A binder for this site on Ferredoxin III, from Alphaproteobacteria, has to satisfy two kinds of chemistry at once. Proline, valine, isoleucine and cysteine offer a nonpolar surface to cover, while nearby lysines, arginines and exposed loop backbone call for polar partners.

The target sequence: MGEHKTRGGATWTPQYLTEIDPVTCIGCGRCFKVCPQNVMTLYGVNDEGEILGAVTQDDDDDFDGDLNRKIMAVEHPDSCIGCNACSKVCPKNCQTHVSADTLSA

The starting design, a 74-residue minibinder: SGKGEEALDKIIETAEKYKKEFKKNPEEYKEEGKEKVDELADELREVAKEVPRPEDIAEAALKIADIYVILDDS

Predicted complex (target, then binder):
Amino acid sequence: MGEHKTRGGATWTPQYLTEIDPVTCIGCGRCFKVCPQNVMTLYGVNDEGEILGAVTQDDDDDFDGDLNRKIMAVEHPDSCIGCNACSKVCPKNCQTHVSADTLSA
Amino acid sequence: SGKGEEALDKIIETAEKYKKEFKKNPEEYKEEGKEKVDELADELREVAKEVPRPEDIAEAALKIADIYVILDDS
């Protein structure tokens, strides 16, 4: 169990993003924007929650009227460094993290 | 090389300046601040490719996140 210190000397335990609740997510894109790694992808989904395709926040594609909403999904969890910045900016608290302390146990 | 770490120092310094500046008048900076912090976040993503320690990347990401929170609370 390594103790992690930022360059400013703060101690933190990495919190790795594992899941974003698709029901609670509003598709705002802030967590994607702040993430320094390529961990997440914004998807358009239909009314059954099925993925229609990757989108951007500015994308106007409605998938021939099938688009129900946009959700953020964890695409590359192995790229996550555990900074927890995405949780900090999320307005809906829709994310699940696992602590590095739990994984190393 | 230290180029990634020097660029990260700049990002962190800029983030701290934005936090102080925007906290004084968050409504005044709402749109301009969002554009500035979006650019800073984009810069961090590129710089992170050259920063060896994830702890240092995390500090910068958290400081940028603080700015988004300040602007959203206004």

The binder's third helix covers the target's Trp12, Pro36 and Cys83, its second meets Lys33, and its first reaches Arg7. Each trial alters the best design so far, and substitutions are kept only when the variant comes out ahead. All structures and binding effects here are model predictions, so experiments might show something different.

## Trial 1

In E35K+A41H+D72L, only the binder's Ala41 starts with a steady contact, against the target's Lys33. The predicted effect on binding is neutral. His41 hydrogen-bonds to the target backbone at Phe32 and Cys35, Leu72 rests on target Arg30, and Lys35 finds no partner. Losses elsewhere, including the salt bridge from binder Asp42 to target Lys33, may cancel the gains.

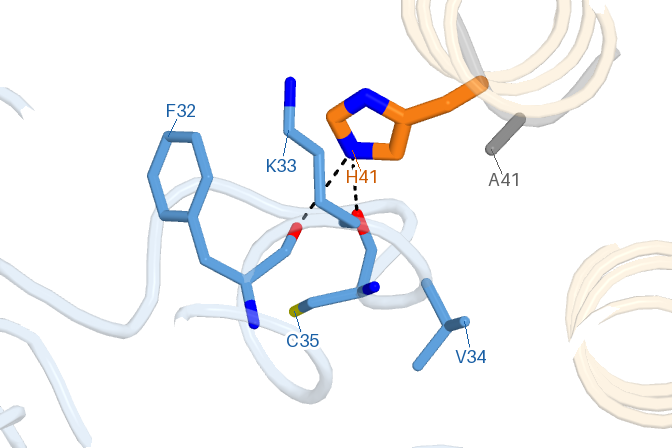
A41H beside target Phe32 through Cys35, with the old side chain gray, the new one orange and the target blue. Here and below, any dashes link polar atoms that lie close in one sampled model; the text counts only contacts that most of the models share.

## Trial 2

A41H alone enlarges the alanine touching target Lys33. The complex is predicted to form about as readily as before. Histidine again reaches the target backbone, but binder Arg45 loses its hydrogen bond to target Phe32, and binder Asp38 takes over Asp42's salt bridge. This looks like an even trade.

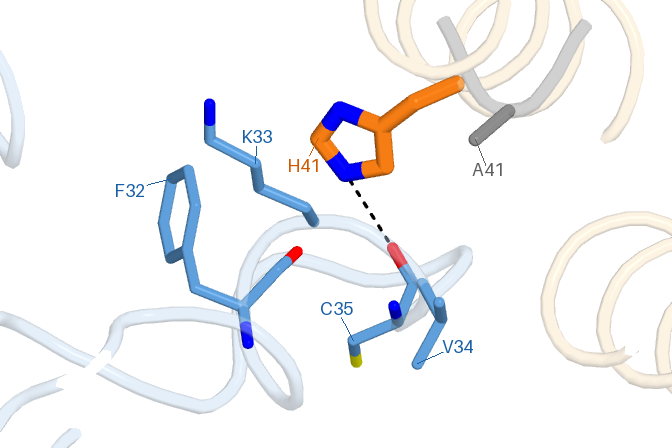
A41H with target Phe32, Lys33, Val34 and Cys35.

## Trial 3

E13D+E55N+D72L replaces two acids with no steady partner, plus Glu55, which hydrogen-bonds to target His4 and lies against Lys5 and Trp12. Of the two designs, the variant is the better predicted binder, and all three substitutions are kept.

Asp13 forms a salt bridge with target Arg7, and Leu72 meets target Arg30. Asn55, whose amide both donates and accepts hydrogen bonds, bonds to target Trp12 and the Lys5 backbone. Any of these could contribute.

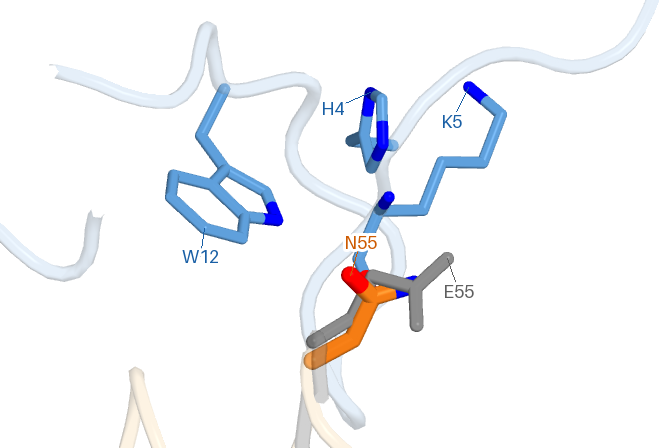
E55N with target His4, Lys5 and Trp12.

## Trial 4

D13V+A48L+A61G alters the aspartate paired with target Arg7, an alanine grazing target Pro36 and Gln37, and another set against Pro36 and Cys83. Adding these should make binding far weaker, and no reliable bound arrangement emerges. Valine cannot form a salt bridge, leucine may crowd the target, and glycine may loosen the helix, but their effects cannot be separated.

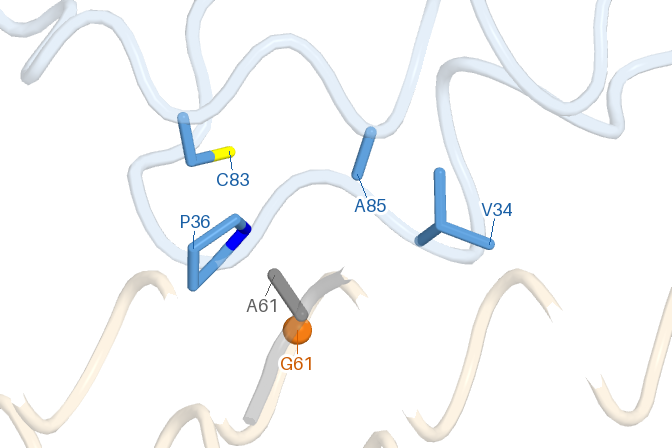
A61G with target Val34, Pro36, Cys83 and Ala85.

## Trial 5

P52D changes a binder loop proline that has no steady target contact. The result is a tighter predicted binder, which becomes the best design so far. Asp52 has no partner either, though binder Asp56 now touches target Arg7. The contacts explain little; added negative charge or a more flexible loop might help.

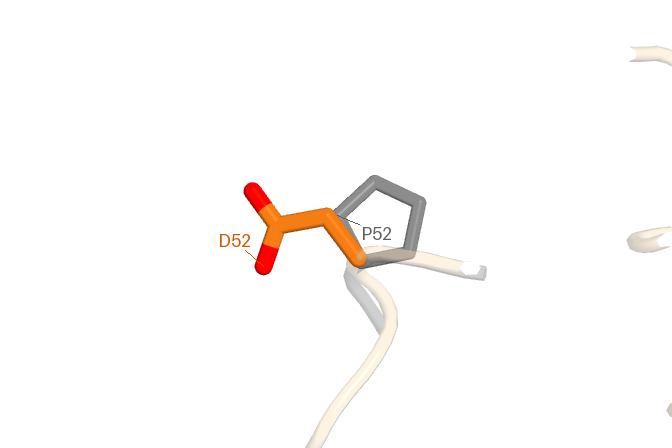
P52D, with no target residue close enough to draw.

## Trial 6

D13E lengthens the acid paired with target Arg7, and its computed effect is neutral. Glu13 loses the salt bridge, but binder Asp56 forms one with the same arginine, perhaps compensating. Asp13 stays.

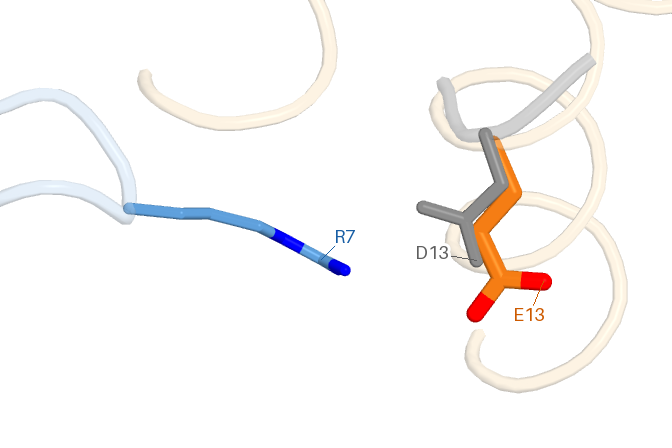
D13E with target Arg7.

## Trial 7

P54A+N55L+L62F replaces a proline brushing target Ile81, the asparagine bonded to target Trp12 and the Glu3 backbone, and a leucine against target Cys83 and Ala85. The complex is predicted to form less readily.

Ala54 still only brushes Ile81. Leu55 touches target His4 and Trp12 but cannot hydrogen-bond through its side chain, and Phe62 shifts to target Asn84 and Lys88. Lost polar contacts or excess bulk could be responsible.

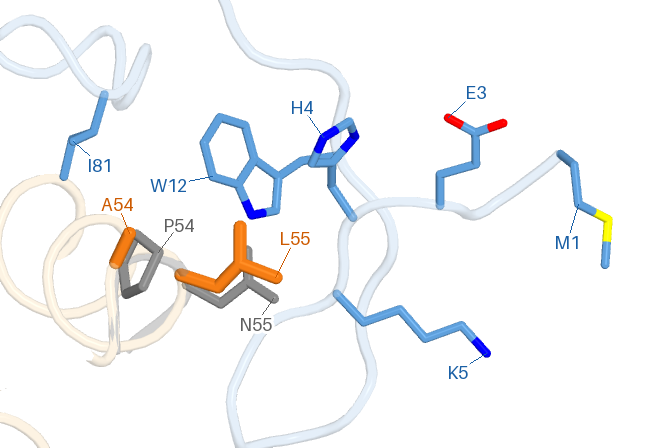
N55L and P54A with target residues including Glu3, His4, Trp12 and Ile81.

## Trial 8

G2E+D13E+N55E puts glutamate in place of a glycine with no steady contact, the aspartate at target Arg7 and the asparagine at target Glu3 and Trp12. The best design so far remains the better predicted binder. Glu2 and Glu13 find no partners, and Glu55 touches target Lys5 and Trp12 without hydrogen bonds. Since D13E alone is neutral, position 55 is a reasonable suspect.

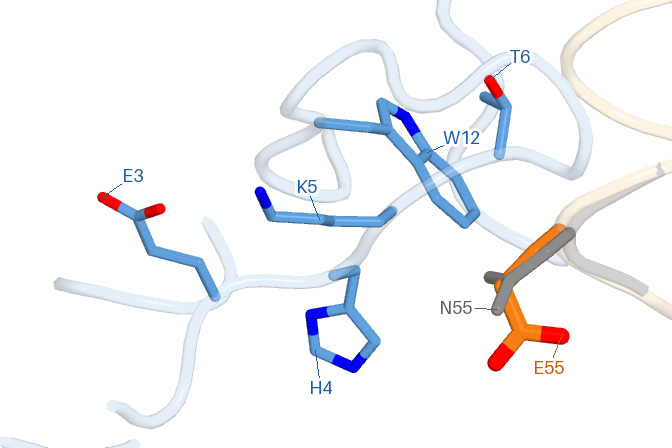
N55E with target Glu3 through Thr6 and Trp12.

## Trial 9

R45N shortens the arginine that hydrogen-bonds to the target backbone at Phe32 and Cys35. Binding should be about the same. Asn45 bonds instead to target Asn38 and the Pro36 backbone, suggesting that this loop accepts more than one polar arrangement. Arg45 stays.

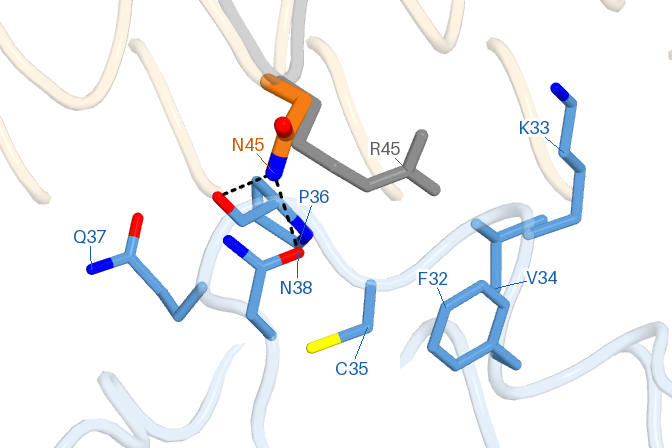
R45N with target Phe32 through Asn38.

## Trial 10

D9Q removes the charge from a binder aspartate paired with target Arg7, giving a looser predicted binder. Gln9 still touches and hydrogen-bonds to the arginine, but a neutral amide probably cannot match the attraction of a salt bridge.

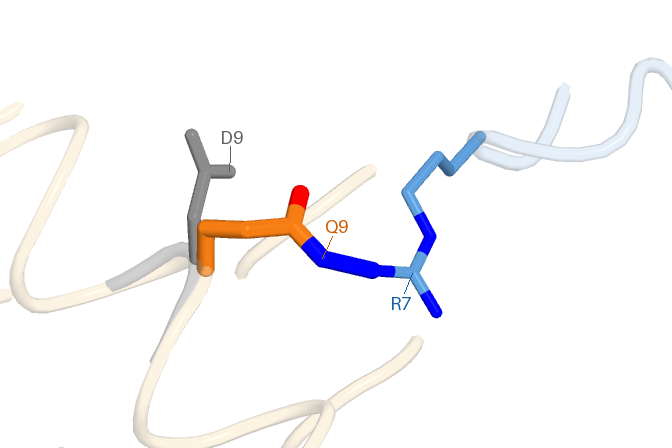
D9Q with target Arg7.

## Trial 11

R45K+L62V changes the arginine bonded to the target's Phe32 and Cys35 backbone and the leucine on target Cys83 and Ala85. The predicted effect is favorable, and both substitutions are carried forward.

Lys45 keeps those hydrogen bonds and also lies against target Lys33, while Val62 touches target Cys83 and Lys88. Binder Tyr68 gains contact with Lys33 too. Smaller side chains may let the helices settle more closely, though neither substitution is tested alone.

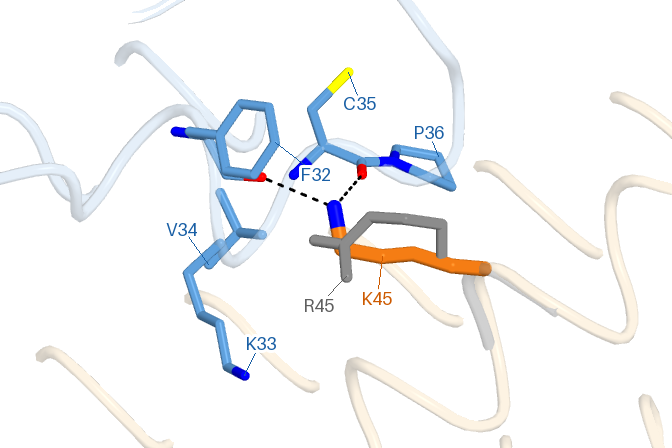
R45K with target Phe32 through Pro36.

## Trial 12

A41H returns in the updated binder, where Ala41 only skims target Lys33. The complex is predicted to form far less readily. His41 bonds to the target backbone at Lys33 and Cys35, while binder Asp42 loses its salt bridge and Lys45 its bond to target Phe32.

A similar exchange is neutral in trial 2, so contacts alone do not explain the drop. The updated interface may be less able to accommodate a ring here.

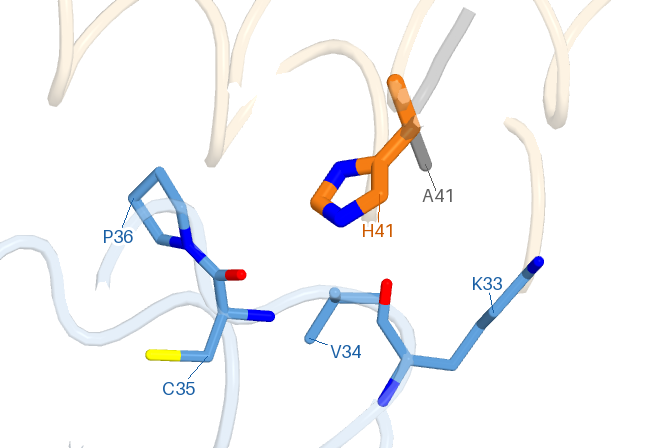
A41H with target Lys33 through Pro36.

## Trial 13

K36I+A41H+P54I replaces a lysine with no steady contact, the alanine skimming target Lys33 and the proline brushing target Ile81. Prediction favors the best design so far over this variant. Ile54 sits more fully against Ile81, and Ile36 has no partner. His41 bonds to target Phe32, Lys33 and Cys35, but again seems to disrupt binder Asp42 and Lys45.

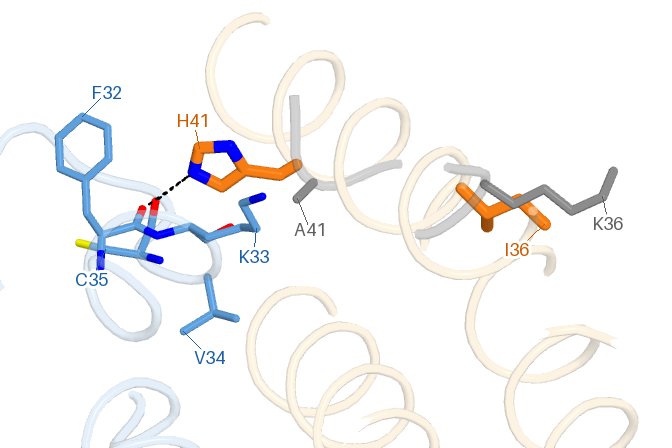
A41H and K36I, with target Phe32 through Cys35.

## Trial 14

K3S+A41H+P54I combines the same substitutions near target Lys33 and Ile81 with a change at binder Lys3, which has no steady contact. Binding should be much weaker. Ser3 stays clear of the target, and Ile54 reaches target Met1 and Ile81. Alongside His41, binder Lys45 loses its hold on target Phe32 and Lys33, a possible cost.

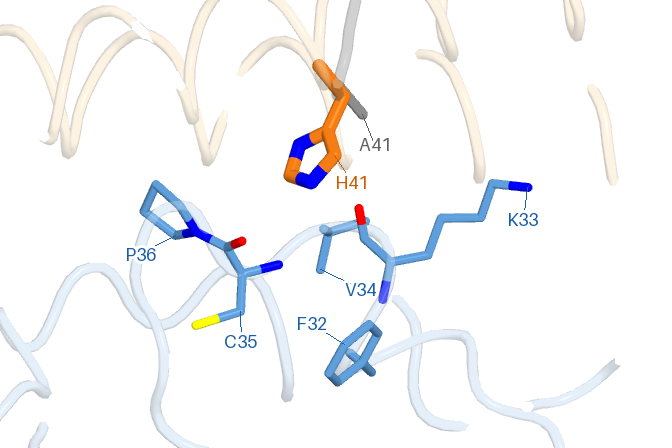
A41H with target Phe32 through Pro36.

## Trial 15

K3S+A41H changes just the unpartnered lysine and the alanine near target Lys33, and the resulting binder is predicted to be far looser. His41 bonds to the Lys33 backbone, the same losses recur, and binder Lys34 approaches that like-charged target lysine. A41H alone could account for a drop this large.

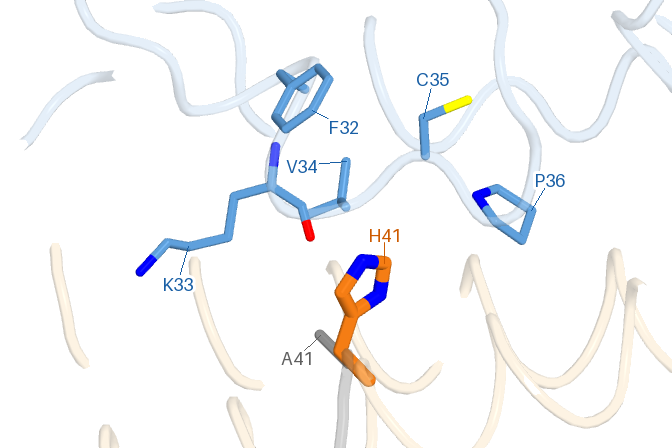
A41H beside target Phe32 through Pro36.

## Trial 16

A41H+P54I enlarges the two residues lightly touching target Lys33 and Ile81. The computed effect is strongly unfavorable. Ile54 meets Ile81 and His41 lies against target Lys33, Val34 and Cys35, but the added nonpolar contact apparently cannot offset the histidine's cost.

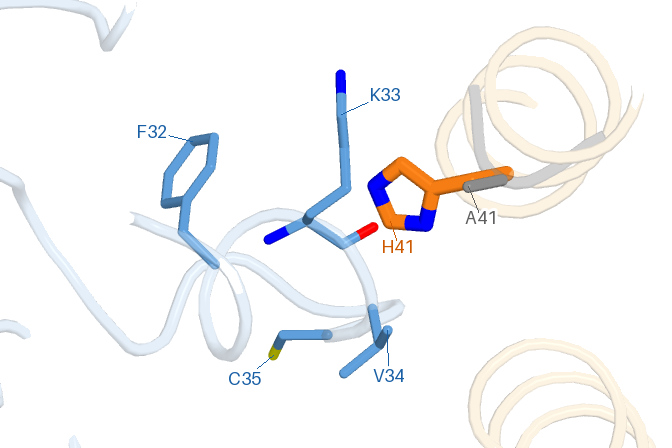
A41H with target Phe32 through Cys35.

## Trial 17

V37A+A41H+V62L alters a valine with no steady contact, the alanine near target Lys33 and the valine on target Cys83 and Lys88. The complex is predicted to form much less readily. Ala37 has no partner, Leu62 regains target Ala85, and His41 brings its familiar losses. Restoring leucine fails to rescue the histidine here, so Val62 is unlikely to be the sole reason it fares poorly.

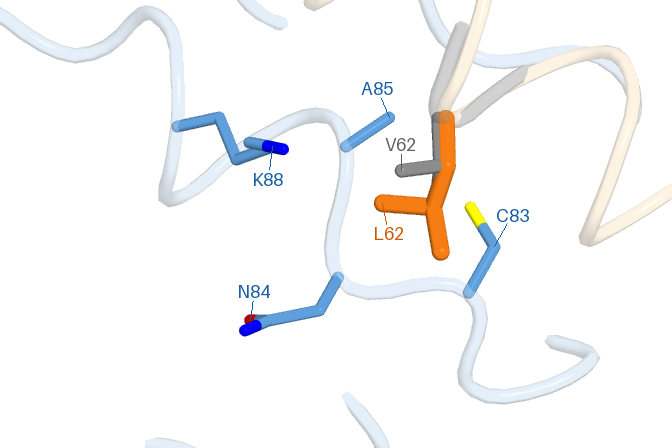
V62L with target Cys83, Asn84, Ala85 and Lys88.

## Trial 18

N55E swaps out the asparagine that hydrogen-bonds to target Trp12 and the Glu3 backbone. The best design so far is the better predicted binder by a wide margin. Glu55 still touches target His4, Lys5 and Trp12 but loses both bonds. A charged carboxylate cannot donate to a backbone carbonyl, which may explain the preference for asparagine.

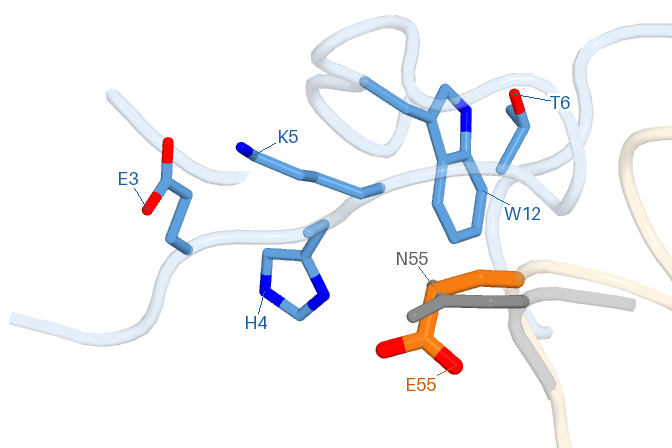
N55E with target Glu3, His4, Lys5, Thr6 and Trp12.

## What the target wants

The best design overall comes from trial 11. It carries E13D+R45K+P52D+E55N+L62V+D72L and is predicted to bind far better than the start.

Its sequence: SGKGEEALDKIIDTAEKYKKEFKKNPEEYKEEGKEKVDELADELKEVAKEVDRPNDIAEAAVKIADIYVILLDS

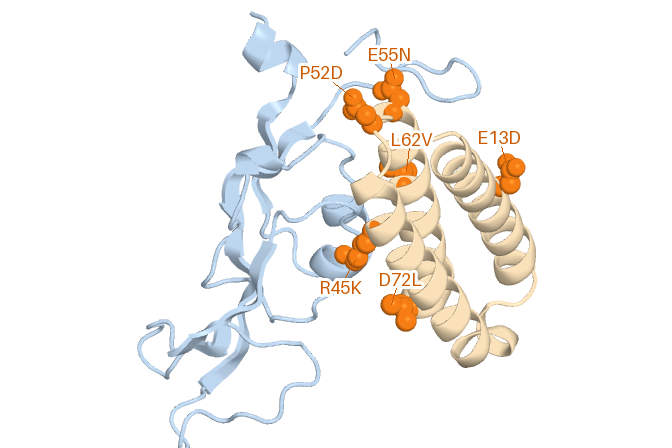
The final complex, with the target pale blue, the binder pale orange and side chains that differ from the start as orange spheres.

The predictions favor a compact nonpolar face. Binder Leu44, Ile57, Ala58, Ala61, Val62 and Ala65 cover target Trp12, Pro36, Ile81, Cys83 and Ala85, with Tyr68 on Val34 and Leu72 on Arg30, though none of these is tested alone.

Around that face, acids meet the target's positive charges: binder Asp9 and Asp13 at Arg7, Asp42 at Lys33, Asp66 at Lys88 and Asp73 at Arg30. The charge at position 9 appears to matter, while position 13 tolerates glutamate. Aspartate is also favored at 52, without a steady contact.

For the target's exposed backbone, the predictions favor hydrogen-bond donors: asparagine at binder position 55, and a polar side chain at 45, where the best design has lysine. They argue against glutamate at 55, a neutral amide at 9 and histidine at 41, which adds contacts but is neutral at best and costly in the refined binder.